A tryptophan sits on a helix of our target, with leucines beside it and a stretch of strand just before it in the chain. The target is a SnoaL-like polyketide cyclase from Kribbella, and we approach it with a 78-residue minibinder. Every structure and outcome here is a computational prediction, and none comes from an assay.

Here is the target: MDREEMVRIDDAITDAIGAGDPGAFDALMGPALAADFREGIGRIRSAFPDYAGIVVSRVVEGDRMASQFVYHGTHQGEWLGVPPTGRRVRFVGTSMNRFANGVMVEADVVMDWLEVLKQLGGFPDDEPA

And here is the starting binder: SKEKKELEEKFKKLKKEAAEVMSKSSFSFKYGLQQVIRYFLSKIQRKLEGSPELDEEEEEELTRMLRLLKATIDYMRR

Predicted starting complex, target first:
Amino acid sequence: MDREEMVRIDDAITDAIGAGDPGAFDALMGPALAADFREGIGRIRSAFPDYAGIVVSRVVEGDRMASQFVYHGTHQGEWLGVPPTGRRVRFVGTSMNRFANGVMVEADVVMDWLEVLKQLGGFPDDEPA
Amino acid sequence: SKEKKELEEKFKKLKKEAAEVMSKSSFSFKYGLQQVIRYFLSKIQRKLEGSPELDEEEEEELTRMLRLLKATIDYMRR
């Protein structure tokens, strides 16, 4: 699979997340990964119904892709123990992806959840010293 | 104090639960969530070790941190 096709798939996944269309994952991911993303993204969108974003940087080598992404959402449901605050939140993270058989089959996602909780006002470290 | 002792017992229980969920490799987002768990484990431990008694503000802060720690552990159990 070449770089252009891998980028096209990653962009389509990003668009499906932003559209709230987890059914689109089936054509873009292997079945285990698609189920994982439907559950994980669904939980995020239950707290941030407008969760959407873009990939801001990519590196591709062979069948693997590293990506950096930025998402946004409005905090409208309970998340990690924090009741809705109404705040707009910026989500930053990375993913190490692998492709096989024309689809994405692995994605090791690291989201900066500690920074998200800071934005929600959930930490003492958000207060002045 | 009686309040601090109750918080210490809740924390002891959650430390055990945190160790259990962090030893499993069952969730694709675990690295970011592990960082949240490690942060709270350290903060709560340090706060409890700092004084034999807690004022009302400190008790509220610890209670909130324990709730957030539990919610993160519960999130990882899926």

That tryptophan is the target's W113, and L33 and V36 on the binder's second helix lie against it. The preceding binder loop runs along target V109 and V110, while the third helix reaches target R43, L80 and P124. Each round mutates the parent sequence, meaning the best binder so far.

## Round 1

We begin with F to Y at position 40 and E to F at position 61, and the modelling suggests essentially unchanged binding. Position 40, on the second helix, rests on target F123 with or without the hydroxyl. Position 61, on the third, meets target P124 as either an acid or a ring. Neither finds a new partner, and we keep the parent sequence.

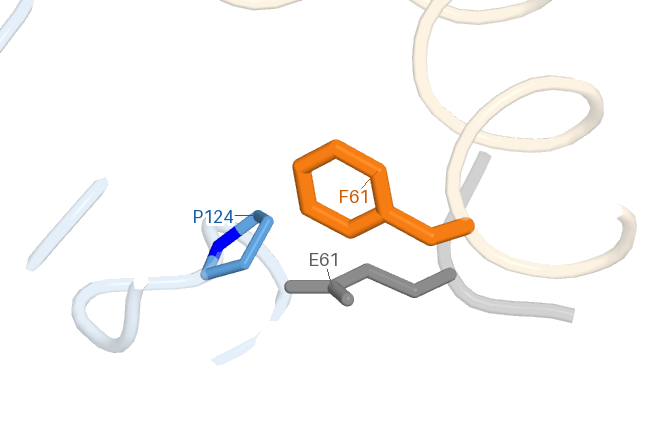
E to F at position 61 beside target P124, with the old side chain gray, the new one orange and the target blue. Each close-up shows one of several predicted models, with close polar atoms joined by dashes; the text goes by what most predictions agree on, which may be fewer bonds.

## Round 2

K to Y at position 43 and L to I at position 68 likely make a better binder than the parent sequence. The lysine only grazes target D125, whereas the tyrosine lies against P124 and P128, and aromatic rings often pair well with prolines. Position 68 shifts from target G81 to V82 and G122. Either mutation could be improving the nonpolar fit, and we carry both forward.

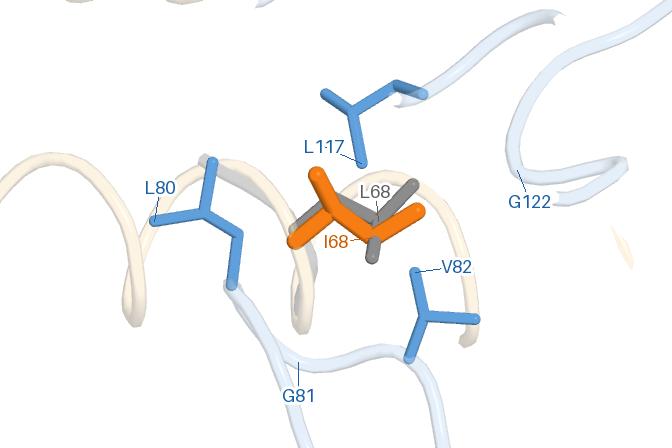
L to I at position 68, among target L80, G81, V82, L117 and G122.

## Round 3

Y to D at position 75, with R to D at position 78, is expected to weaken binding. The binder's D75 gains a salt bridge to target R43 and still meets L80, but loses the tyrosine's contact with W79. Its D78 lets go of R43 altogether. Perhaps an ion pair cannot repay the lost packing. We keep neither mutation.

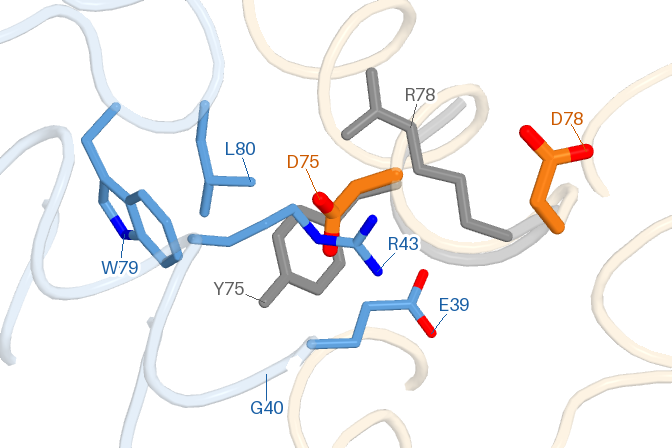
Y to D at position 75 and R to D at position 78, near target R43, W79 and L80.

## Round 4

For R to K at both positions 46 and 78, the predicted change in binding is about nil. Position 46 loses its salt bridge to target E127 and its contact with P128, while position 78 stays against target R43. That salt bridge may therefore be worth little, although the two mutations could offset each other. The parent sequence stands.

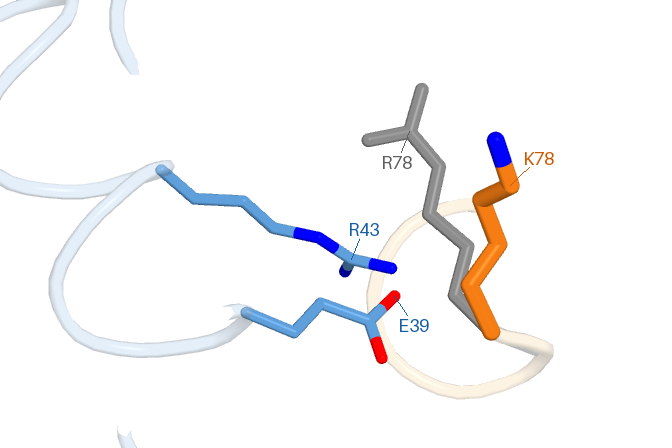
R to K at position 78, beside target E39 and R43.

## Round 5

With F to E at position 29 and Y to A at position 75, modelled binding is weaker. The binder's F29 sits against target V109, which the glutamate hardly reaches. Its Y75 spans target R43, W79 and L80, while alanine merely brushes L80. Removing either ring plausibly costs hydrophobic contact, and we set both mutations aside.

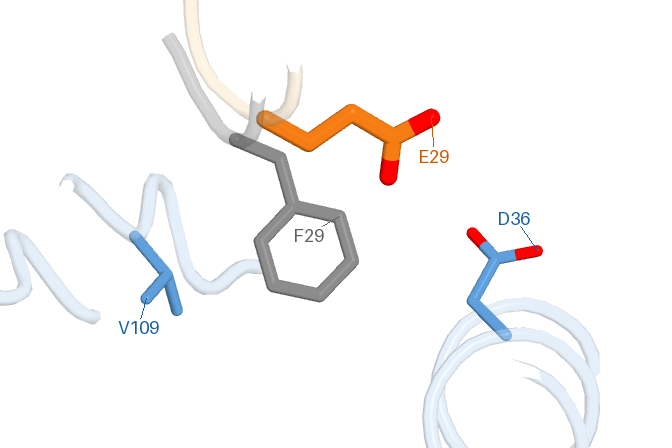
F to E at position 29, near target D36 and V109.

## Round 6

Now take S to R at position 28, L to V at 33, Y to A at 43 and Y to V at 75. The calculation suggests poorer binding. The arginine finds no lasting partner, and position 33 withdraws from target L80 and nearly from W113. Position 43 loses both target prolines, and position 75 trades its packing for a backbone hydrogen bond to target R43. Shrinking these side chains probably loosens the fit, but we cannot single one out. Nothing goes forward.

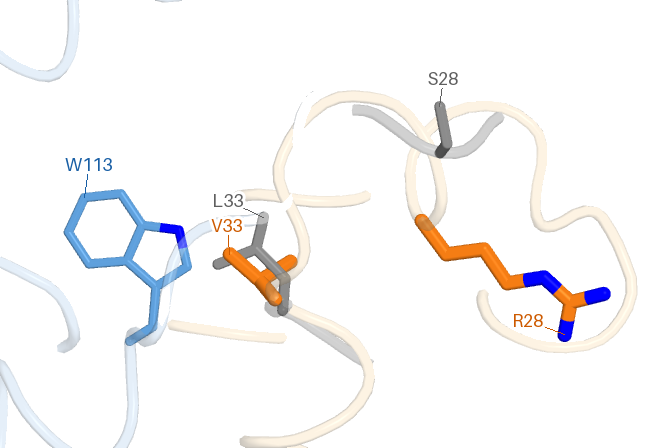
S to R at position 28 and L to V at position 33, with target W113 and the old binder overlaid on the new pose.

## Round 7

S to L at position 28, F to I at 40, K to Q at 47 and R to N at 78 give a binder likely on par with the parent sequence. The leucine settles against target D36, and the isoleucine retains target F123. Position 47 loses target P128, and position 78 only skims target E39 and R43. Elsewhere, binder Y39 gains a hydrogen bond to target D126, and binder I68 reaches F123. Gains and losses may cancel, and the parent sequence stays.

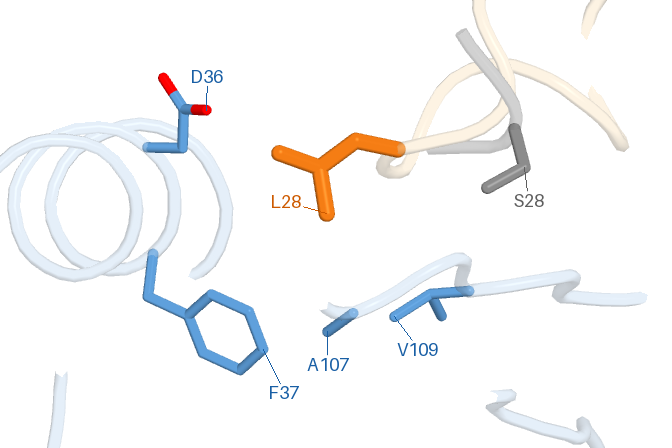
S to L at position 28, near target D36, F37, A107 and V109, with the old binder overlaid on the new pose.

## Round 8

G to Y at position 32, with F to Y at position 40, is expected to weaken binding greatly. The glycine lies lightly by target M111 and W113. Its replacement leans on target V110, which binder Y31 now loses. Binder Y40 leaves target F123 for L117 and a hydrogen bond to the G122 backbone. Since Y40 appears tolerated in round 1, I suspect crowding at position 32, though it is never tested alone. We discard both.

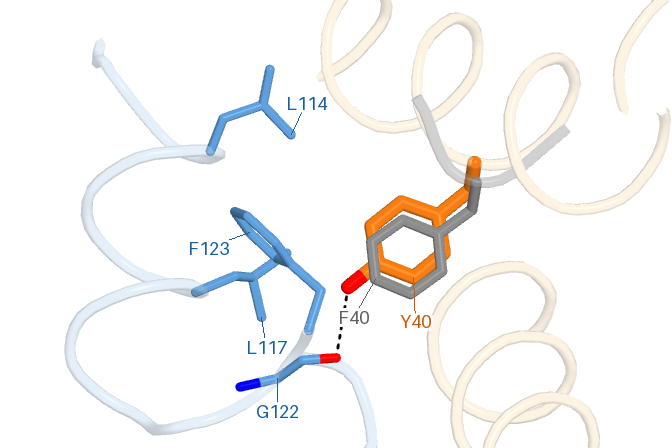
F to Y at position 40, among target L114, L117, G122 and F123.

## Round 9

For S to E at position 28 and R to N at position 67, the prediction is a decrease in binding. Where serine grazes the target strand, glutamate brings a negative charge close to target D36. The shorter asparagine loses the arginine's hydrogen bond to the backbone of target G81. Either could outweigh a new contact between binder Y39 and target P128, and we retain the parent sequence.

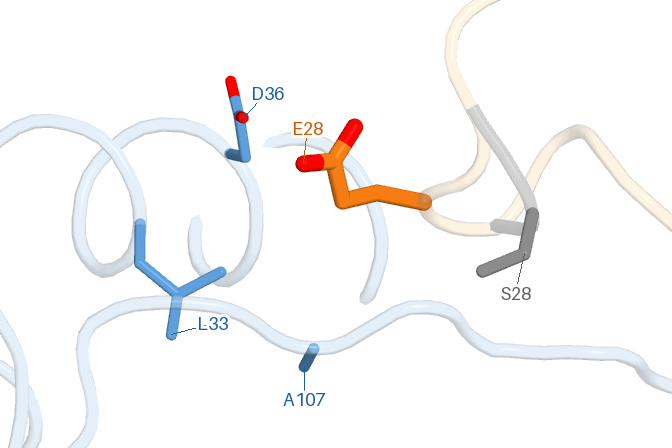
S to E at position 28, near target L33, D36 and A107, with the old binder overlaid on the new pose.

## Round 10

With Y to K at position 31 and E to Q at position 61 in place, computed binding is stronger. The lysine keeps the tyrosine's contact with target V110 and adds a salt bridge to D108. Its backbone also hydrogen bonds to that of target M111, and the backbone of binder F29 bonds to target W113. Position 61 remains on target P124. A better anchored loop is a tempting explanation, but the mutations arrive together, and we adopt them together.

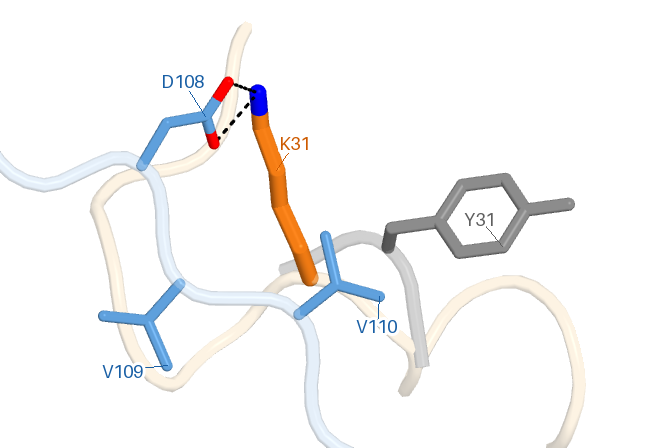
Y to K at position 31, along target D108, V109 and V110.

## Round 11

Modelling K to R at position 10, F to G at 27, S to L at 28 and Q to E at 35 suggests better binding. Positions 10 and 27 have no settled target contact before or after, and position 35 still only brushes target L114. In this parent sequence, S28 hydrogen bonds to target D36 and the A107 backbone. Leucine gives up those bonds and nestles among target D36, F37, A107 and V109.

Burying it may help, though the same leucine comes with no net gain in round 7, so its surroundings probably matter. All four mutations go forward.

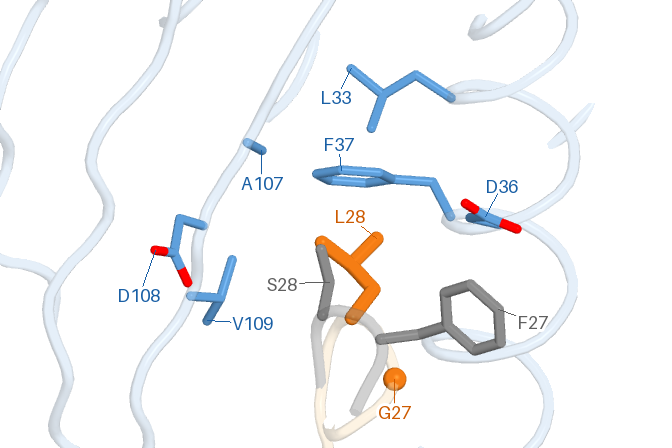
S to L at position 28 and F to G at position 27, near target D36, F37, A107 and V109.

## Round 12

L to R at position 33 and Y to F at position 75 likely make a far poorer binder. The phenylalanine preserves the packing against target R43, W79 and L80. The arginine, however, scarcely meets target W113, where leucine rests. The binder's loop also shifts: L28 loses target A107, and F29 exchanges target F37 and its hydrogen bond to W113 for packing on I44 and W113. A charge in this greasy patch is the likelier culprit, and we drop both mutations.

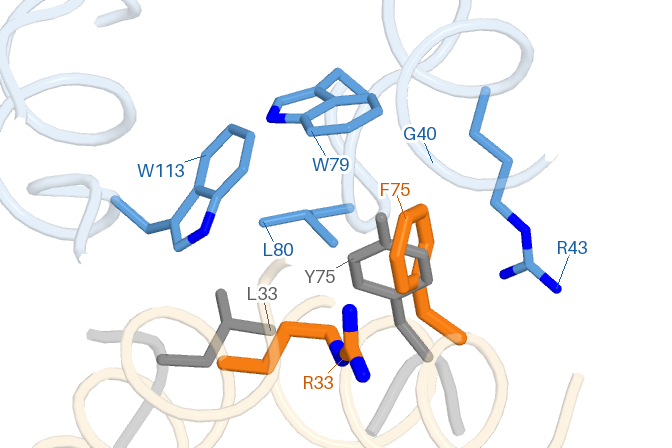
Y to F at position 75 and L to R at position 33, with target R43, W79, L80 and W113.

## Round 13

V to L at position 36, with R to Q at position 67, is expected to reduce binding. Leucine meets the same target residues as valine: W113, L114 and L117. Yet the binder's loop slides toward target G40, I41 and I44, shedding contacts with D36, F37 and A107. Position 67 again loses its bond to target G81. Extra bulk or the missing bond could be responsible, and we keep neither mutation.

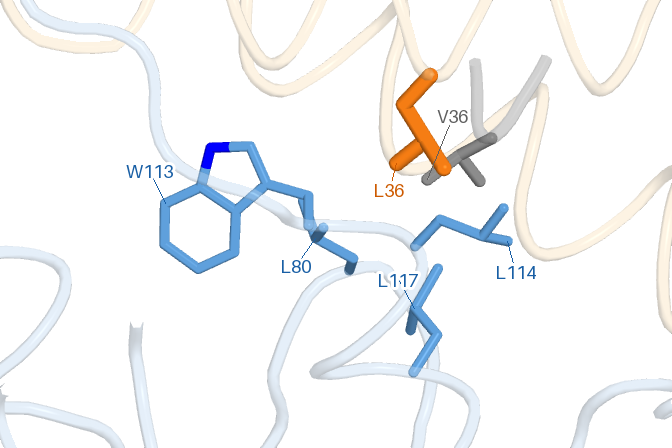
V to L at position 36, among target L80, W113, L114 and L117.

## Round 14

For L to F at position 28 and V to W at position 36, the computed change is a large drop in binding. Position 28 loses target D36 and A107, and position 36 loses target L114. The loop's backbone hydrogen bonds to target M111 and W113 disappear, and binder Y43 leaves target P124. The larger rings seem to prop the interface open. We stay with the parent sequence.

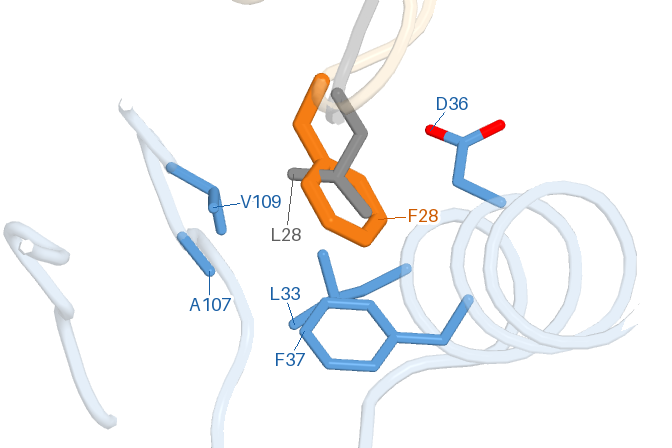
L to F at position 28, beside target D36, F37, A107 and V109.

## Round 15

With L to F at position 28 and Q to R at position 61, predicted binding is weaker. The phenylalanine keeps target D36, F37 and V109 but again misses A107, so leucine may fit that corner better. Position 61 still meets target P124, which tells us little about its role. The milder loss hints that the binder's tryptophan adds to the damage in round 14. We pass on both mutations.

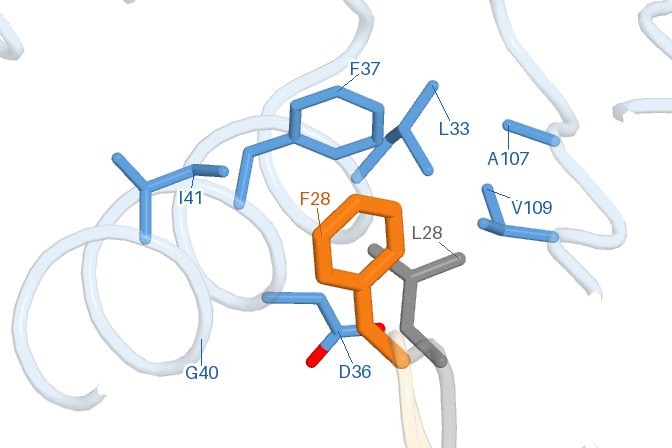
L to F at position 28, surrounded by target D36, F37, G40, I41, A107 and V109.

## Round 16

Evaluating L to M at position 33, F to A at 40 and M to L at 65 suggests improved binding in the model. The flexible methionine reaches target L80 as well as W113. Alanine still meets target F123, position 65 retains target F123 and P124, and binder Y39 gains target K118. The helices may be seating more comfortably, though no single mutation can claim the credit. We keep all three.

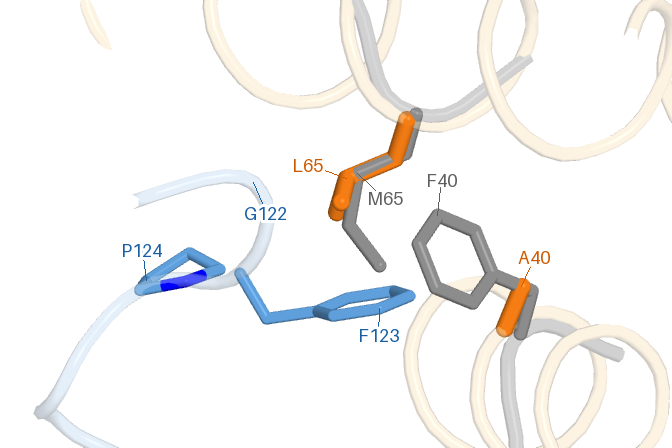
M to L at position 65 and F to A at position 40, beside target G122, F123 and P124.

## What the target favors

That gives us the best design of the run, predicted to bind far better than the start, with a confidently modelled interface.

Here is its sequence: SKEKKELEERFKKLKKEAAEVMSKSSGLFKKGMQEVIRYALSYIQRKLEGSPELDEEEEEQLTRLLRILKATIDYMRR

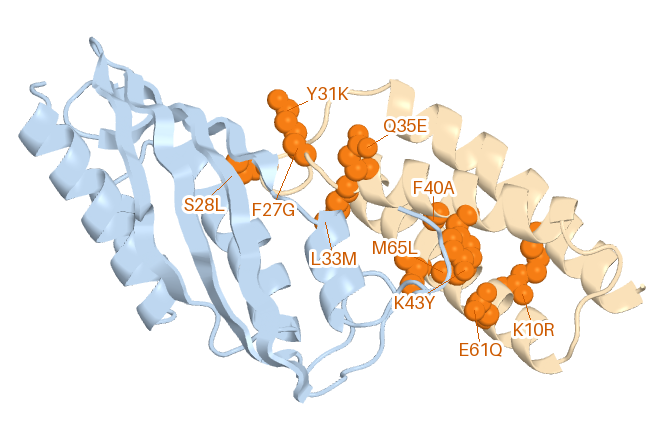
The whole final complex, with the target pale blue, the binder pale orange and side chains that differ from the start as orange spheres.

So what should you take away, remembering that every mutation comes with company? The predictions favor a binder loop held along the target strand. Leucine at 28 and phenylalanine at 29 cover target F37 and V109, lysine at 31 pairs with target D108, and backbone hydrogen bonds reach target M111 and W113.

On the binder's second helix, they favor a flexible nonpolar residue at 33 and a compact valine at 36 around target W113, with tyrosines at 39 and 43 toward target F123 and P124. Position 40 can be as small as alanine. On the third helix, they favor aliphatic residues at 65 and 68 against the target's loops, arginine at 67, and an aromatic ring at 75 across target R43, W79 and L80.

The predictions argue against bulk at binder positions 32 and 36, a charge or a ring at 28, an acid at 29, arginine at 33, and small side chains at 75. Above all, they favor nonpolar side chains sized to fit, leaving the binder's loop close enough to bond through its backbone.